# Side-chain replacements in a minibinder against a pRiA4b Orf3-like protein

The target is a bacterial plasmid pRiA4b Orf3-like domain-containing protein.

Target sequence: MAKSDISYVFKAQVYARNYRKIQISAKSTLNDLSEAILRAYQFDSDHLNAFFMDGKAWSHAAPYWSPHNEEEPSTDKVKLSSFDFKEKDKFLYLFDFGHEWRFAVTFIKEIDIATPKPIVLESKGDSPEQYD

Starting binder sequence: MIRLFNLSLRIAERFLLEKIRRLREGQLVQIIARDKNGNEKVFRGPVSEEFLSEVIDYLRENPPVPNSERR

This is the structural model for those sequences.
Amino acid sequence: MAKSDISYVFKAQVYARNYRKIQISAKSTLNDLSEAILRAYQFDSDHLNAFFMDGKAWSHAAPYWSPHNEEEPSTDKVKLSSFDFKEKDKFLYLFDFGHEWRFAVTFIKEIDIATPKPIVLESKGDSPEQYD
Amino acid sequence: MIRLFNLSLRIAERFLLEKIRRLREGQLVQIIARDKNGNEKVFRGPVSEEFLSEVIDYLRENPPVPNSERR
């Protein structure tokens, strides 16, 4: 089966017992995943953000910067399928460089069905207030 | 305290501006910048356009860099 015909399931977790499980096409970008996480948490996508694929905030081993950072590598230029995810692989999504919201992201599984847009499969815990 | 460590110039500027947006004009803040050689400079003062311009000018003359890119 070609990777363009599959979806990935990720768990994005902001706090203990507070997560969203998200199905997203394997040919989506990291930027698409960032938008799916924010939508699942009902956050406005109005801040700079980044993924750290080694799971460590501000690490330089595998950073990917949201497009408005104008820094490479950029989240909108890399597909999820390029990372060769394995079950239980973990990485970090950091949203808002001022607040530093940290979402622990875990790769859960592949599904042999593409989806045209992300689907929230499971939601646990209330969304925190983005702005206090 | 705001630490501008181990970041490219572009990311350091973005990081600084996002941190400062959470502060009020005149609020006292401490900023520590670390350059490619590991030298640190401390800026302490009230938030103002002049203060931020001074820090940004310093960063441009003495850019921080990721550890893997230090030369």

Nothing here comes from an assay; every structure and every effect on binding is a model's prediction.

## L23->G

Replacing the binder's loop residue L23 with glycine is expected to enhance affinity greatly. Neither residue keeps steady contact with the target, but the interface changes elsewhere. Binder I2 and L4 settle against target W58, and I2 also meets target E100. Binder E18 no longer sits near the like charge of target D96, while binder N6 loses a backbone hydrogen bond with target H60 and binder R22 leaves target H99.

Glycine allows backbone angles that leucine cannot easily adopt, so the gain may come indirectly, from an adjustment of the fold. This mutant becomes the parent sequence.

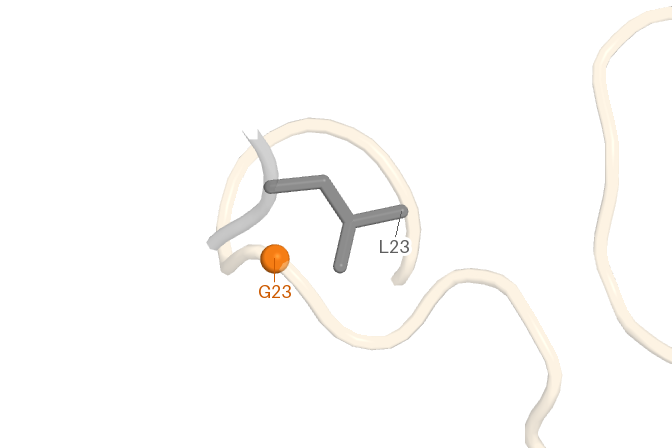
L23->G, with the old side chain in gray and the new residue in orange; target residues, blue in close-ups, are too distant to appear here. Throughout, dashed lines are the polar contacts of just the one model drawn; the text goes by what most predictions agree on, which may be fewer bonds.

## I2->A

With I2->A in the binder's N-terminal loop, the mutant outperforms the parent sequence in silico. Isoleucine rests against target W58 and E100, whereas alanine only grazes them, and binder F5 shifts from target S59 to H60. A smaller side chain may give the adjoining strand room to seat better. The parent sequence now carries I2->A/L23->G.

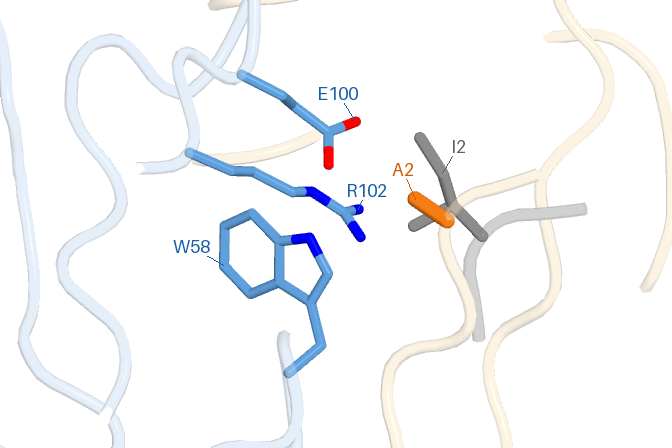
I2->A beside target W58, E100 and R102.

## K19->F

K19->F, in the binder's first helix, is expected to reduce affinity sharply. Lysine lies against target G98, hydrogen-bonds to its backbone and forms a salt bridge with target E100. The mutant has no reliably predicted pose, so its contacts are unknown, but a phenyl ring can supply neither polar interaction. K19 stays.

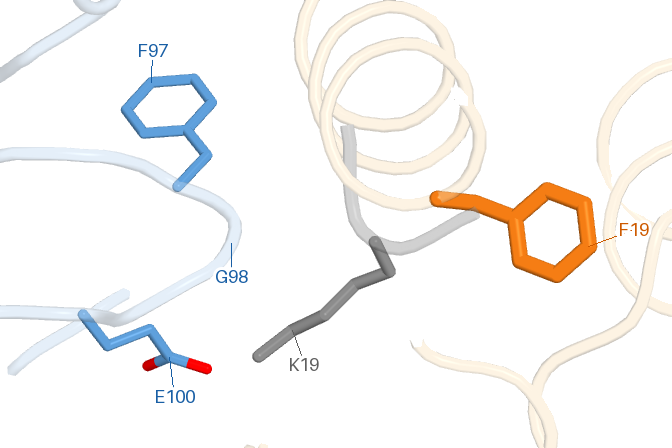
K19->F laid onto the parent's pose, with target F97, G98 and E100.

## R14->D

The first-helix mutant R14->D underperforms by a wide margin in silico. Arginine lies along target L48, N69 and F97, donates a hydrogen bond to the N69 backbone and pairs with target E70. With aspartate the binder takes a different pose, in which D14 contacts target H47, L48 and F97 and hydrogen-bonds to H47 and to the L48 and F97 backbones. These bonds apparently cannot make up for losing the salt bridge and placing a carboxylate near target D96. The replacement is dropped.

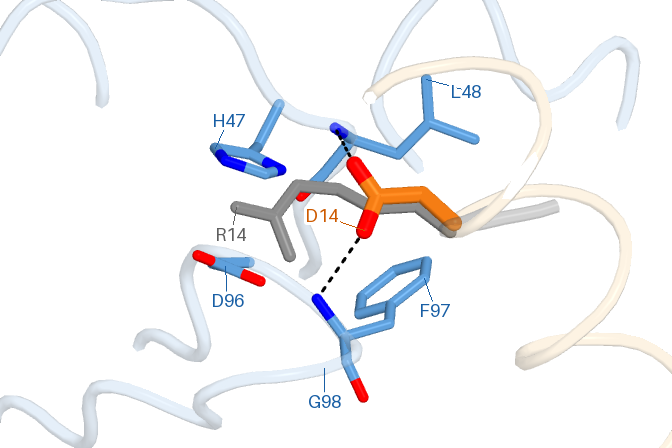
R14->D with the old binder laid onto the new pose, among target H47, L48, D96, F97 and G98.

## R24->E

Reversing a charge in a binder loop, R24->E is expected to reduce affinity. Arginine's hydrogen bond to target H99 disappears, and glutamate only brushes target G98. Among other shifts, binder R22 loses contact with target H47. An added negative charge may be unwelcome near the target loop that carries D96 and E100. The parent sequence keeps R24.

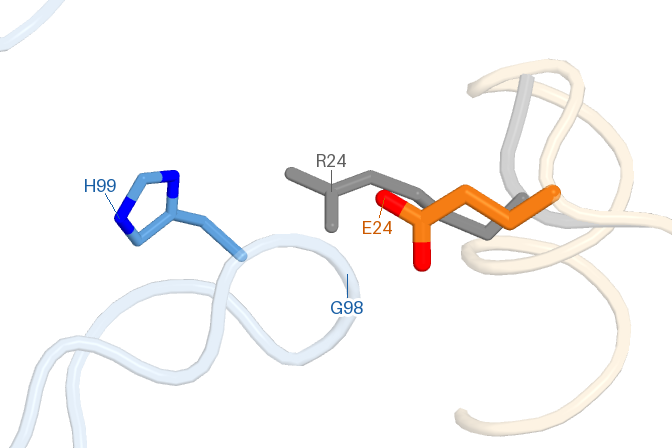
R24->E near target G98 and H99.

## L4->E

In the binder's first strand, L4->E gives a mutant that underperforms heavily in silico. Leucine presses against target W58, while glutamate hardly reaches it. The neighboring binder F5 trades contact with target H60 for contact with W58, but loses its backbone-to-backbone hydrogen bond to that tryptophan. A hydrophobic side chain at position 4 probably both covers the indole and holds the strand in place. L4 is retained.

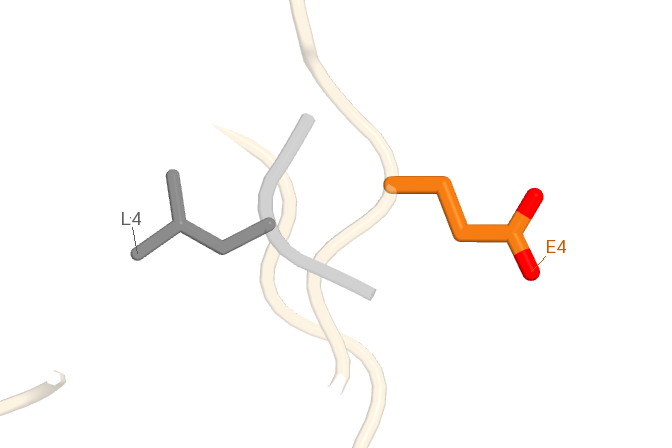
L4->E with the old binder laid onto the new pose and no target residue near enough to draw.

## A2->K

Lysine in place of A2, in the binder's N-terminal loop, is expected to reduce affinity substantially. Where alanine makes only faint contact, lysine forms a salt bridge with target E100, but it also approaches the positive charge of target R102. Binder F5 loses its backbone bond to target W58, and binder L7 comes away from target W58 and H60. Since alanine also does better than isoleucine, bulk here may cost more in nearby packing than it gains directly. A2 stays.

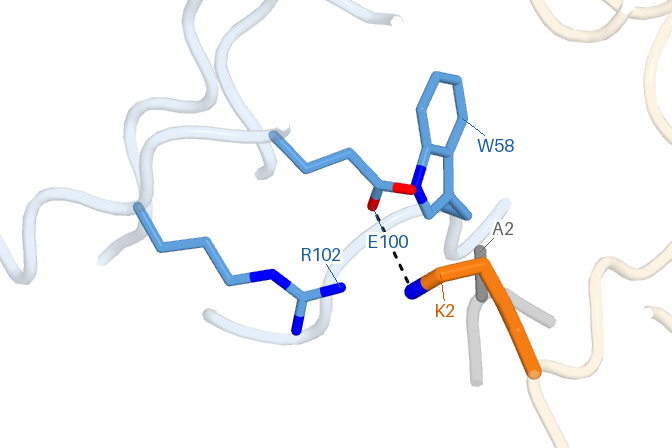
A2->K with target W58, E100 and R102.

## K19->R

The first-helix replacement K19->R strongly underperforms the parent sequence in silico. Arginine keeps the salt bridge to target E100, but its hydrogen bond goes to the backbone of target F97 instead of G98, and the packing against G98 is gone. Binder R22 moves from target H47 to H99, and binder R24 loses its own bond to H99. Positive charge alone seems insufficient, and lysine's reach and compact tip may matter too. Lysine is kept.

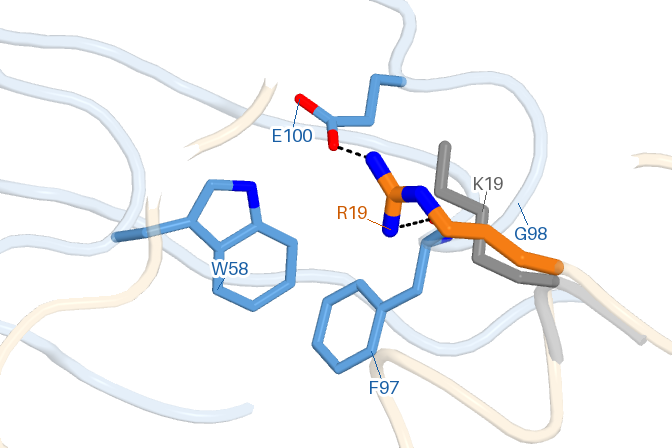
K19->R among target W58, F97, G98 and E100.

## R22->K

R22->K, at the end of the binder's first helix, is expected to reduce affinity greatly. Arginine nestles against target H47 and G98 and forms a salt bridge with target D96. No dependable binding geometry emerges for the mutant. The broad, flat guanidinium group may combine packing and charge pairing in a way that lysine cannot. The parent sequence is unchanged.

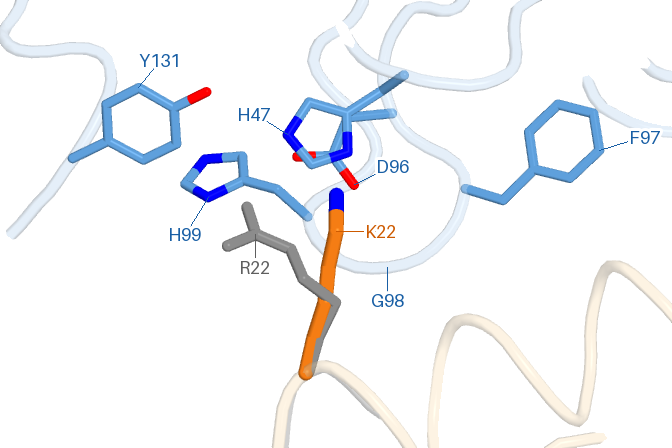
R22->K laid onto the parent's pose, with target H47, D96, F97, G98, H99 and Y131.

## R3->L

The mutant with R3->L in its first strand underperforms in silico. Both side chains merely skim target A57 and W58. Elsewhere, binder K19 gains a hydrogen bond to the backbone of target F97, and binder R22 loses contact with target G98. These changes do not clearly explain the result. R3 remains.

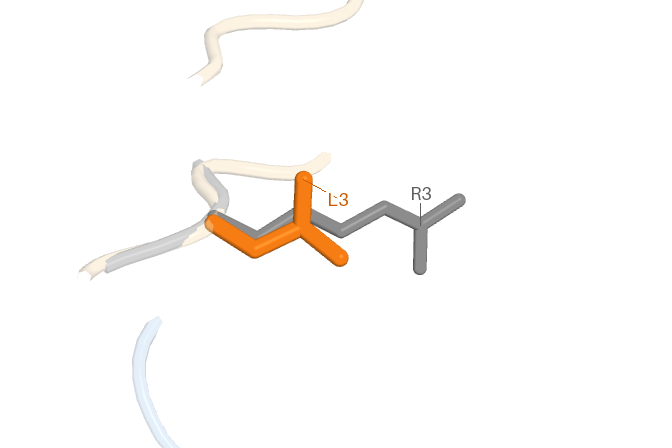
R3->L, with no target residue close enough to show.

## F15->I

Exchanging F15 for isoleucine in the binder's first helix is expected to reduce affinity severely. Phenylalanine sits against target W58, whereas the mutant cannot be placed on the target with confidence. The shorter, β-branched isoleucine probably fails to reproduce the contact between aromatic rings, although it too is hydrophobic. F15 is kept.

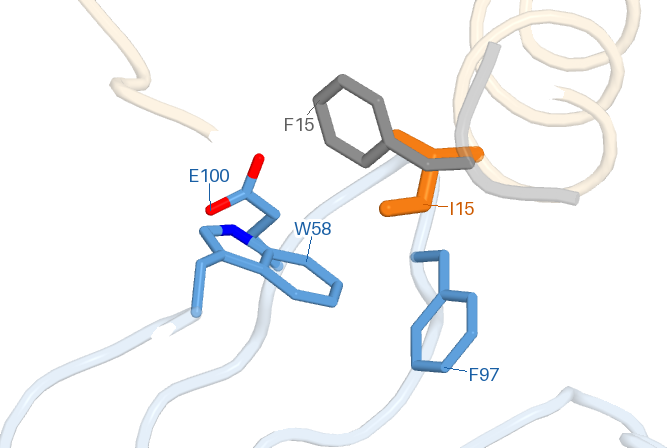
F15->I with target W58, F97 and E100.

## K19->T

With K19->T in the first helix, the binder underperforms markedly in silico. The predicted pose is too uncertain to assign contacts. Threonine is uncharged and probably too short to replace lysine's bonds to target E100 and the G98 backbone. As with phenylalanine and arginine, the result suggests a site that needs both lysine's charge and its shape, and K19 stays.

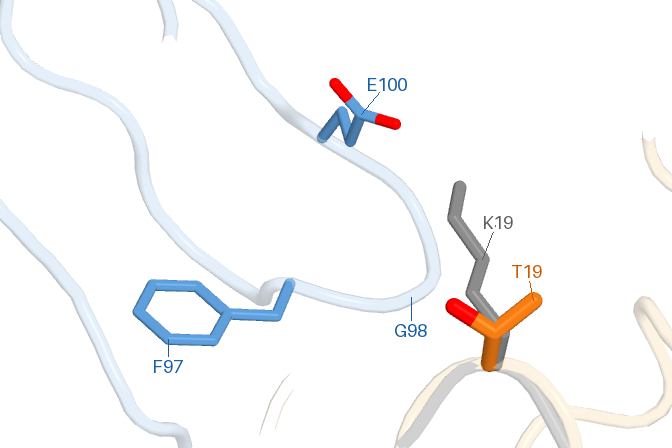
K19->T laid onto the parent's pose, beside target F97, G98 and E100.

## N67->F

N67->F, in the binder's C-terminal loop, is expected to leave affinity about the same. Both residues lean on target H60, but only asparagine hydrogen-bonds to its backbone. Either that bond contributes little or the ring's contact compensates for it. The parent sequence retains N67.

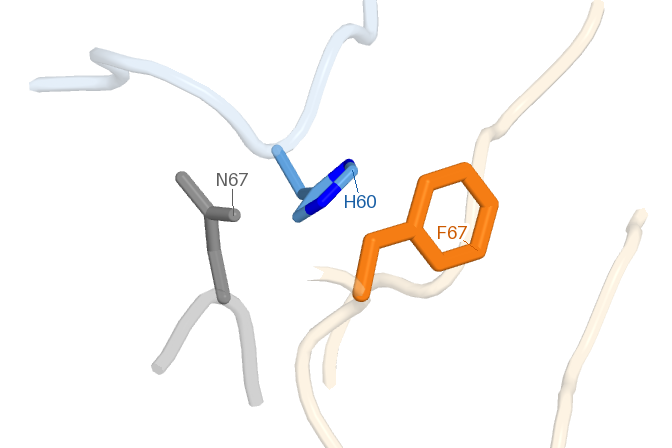
N67->F next to target H60, with the old binder laid onto the new pose.

## L7->V

The L7->V mutant, altered in the loop before the binder's first helix, underperforms by a large margin in silico. Leucine spans target W58, H60 and W65, while valine keeps only a glancing contact with W58. Binder R22 also slips off target G98. Valine is one carbon shorter and likely leaves this aromatic patch underfilled. The replacement is not carried forward.

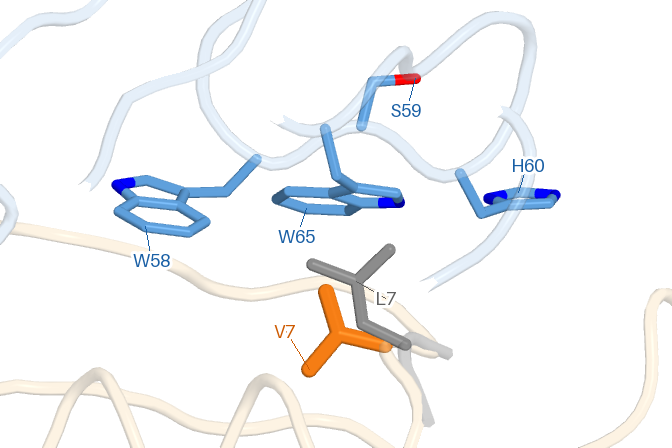
L7->V among target W58, S59, H60 and W65.

## R24->H

With histidine in place of the loop residue R24, the binder performs about as well as the parent sequence in silico. The hydrogen bond to target H99 gives way to packing against target G98. That bond therefore looks replaceable, which suggests that glutamate's drawback here is its charge or its poor contact. R24 stays.

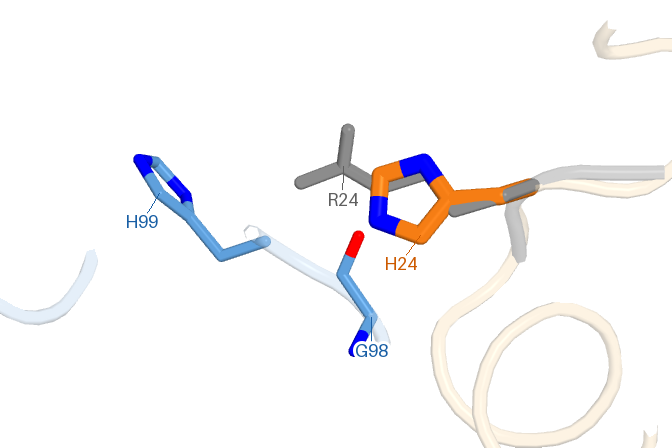
R24->H beside target G98 and H99.

## R14->I

R14->I, in the binder's first helix, is expected to reduce affinity steeply. Isoleucine preserves the contacts with target L48 and F97, but loses the packing and backbone hydrogen bond at target N69 and the salt bridge to target E70. Together with the aspartate mutant, this suggests that arginine's long reach and positive tip both matter. The parent sequence keeps R14.

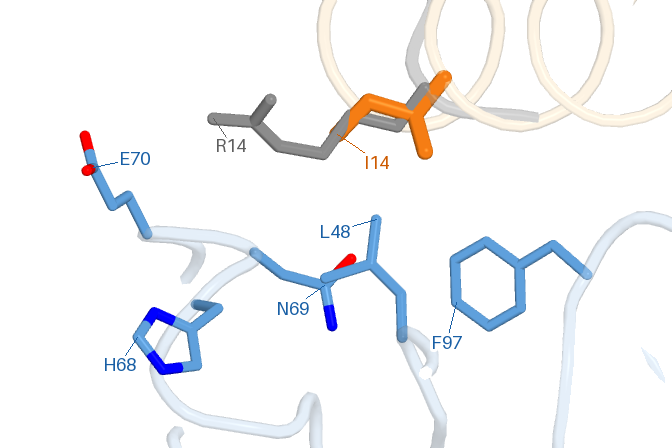
R14->I with target L48, H68, N69, E70 and F97.

## Final design: I2->A/L23->G

The best design carries I2->A/L23->G. It far outperforms the starting binder in silico, and its interface is predicted with confidence.

Final binder sequence: MARLFNLSLRIAERFLLEKIRRGREGQLVQIIARDKNGNEKVFRGPVSEEFLSEVIDYLRENPPVPNSERR

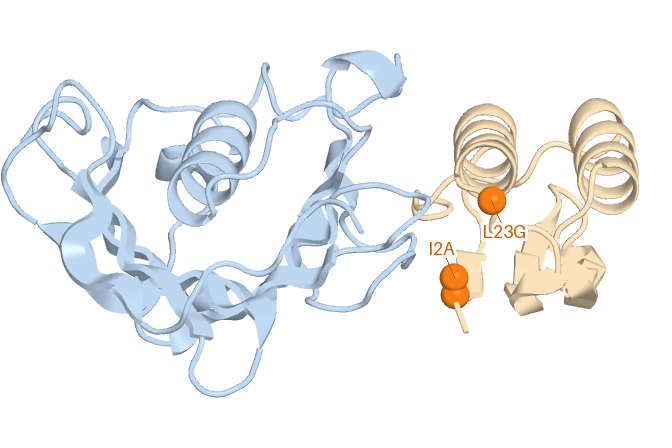
The whole final complex, with the target in pale blue, the binder in pale orange and I2->A/L23->G as orange spheres.

## What this target wants from a binder

The predictions favor hydrophobic cover for the target's aromatic patch. Binder L4, L7 and F15 converge on target W58, with L7 extending to target H60 and W65, while binder F5 pairs with the W58 backbone. Leucine suits positions 4 and 7, and phenylalanine suits position 15. Binder S8, R10 and I11 add modelled contacts around target N69, E70 and E71, though no mutant tests them.

Toward the target's acidic loops, the predictions favor particular basic side chains: binder R14 for target E70, K19 for target E100 and R22 for target D96. Each also fits against neighboring target residues, and even exchanging lysine and arginine at binder position 19 or 22 is expected to cost much affinity.

Around these contacts, the favored binder has a small alanine at position 2 and a flexible glycine at 23, and it tolerates histidine at 24 or phenylalanine at 67. The predictions argue against bulk at position 2, leucine at 3, acidic residues at 4, 14 or 24, an aromatic ring at 19, and shorter β-branched side chains at 7, 14, 15 or 19.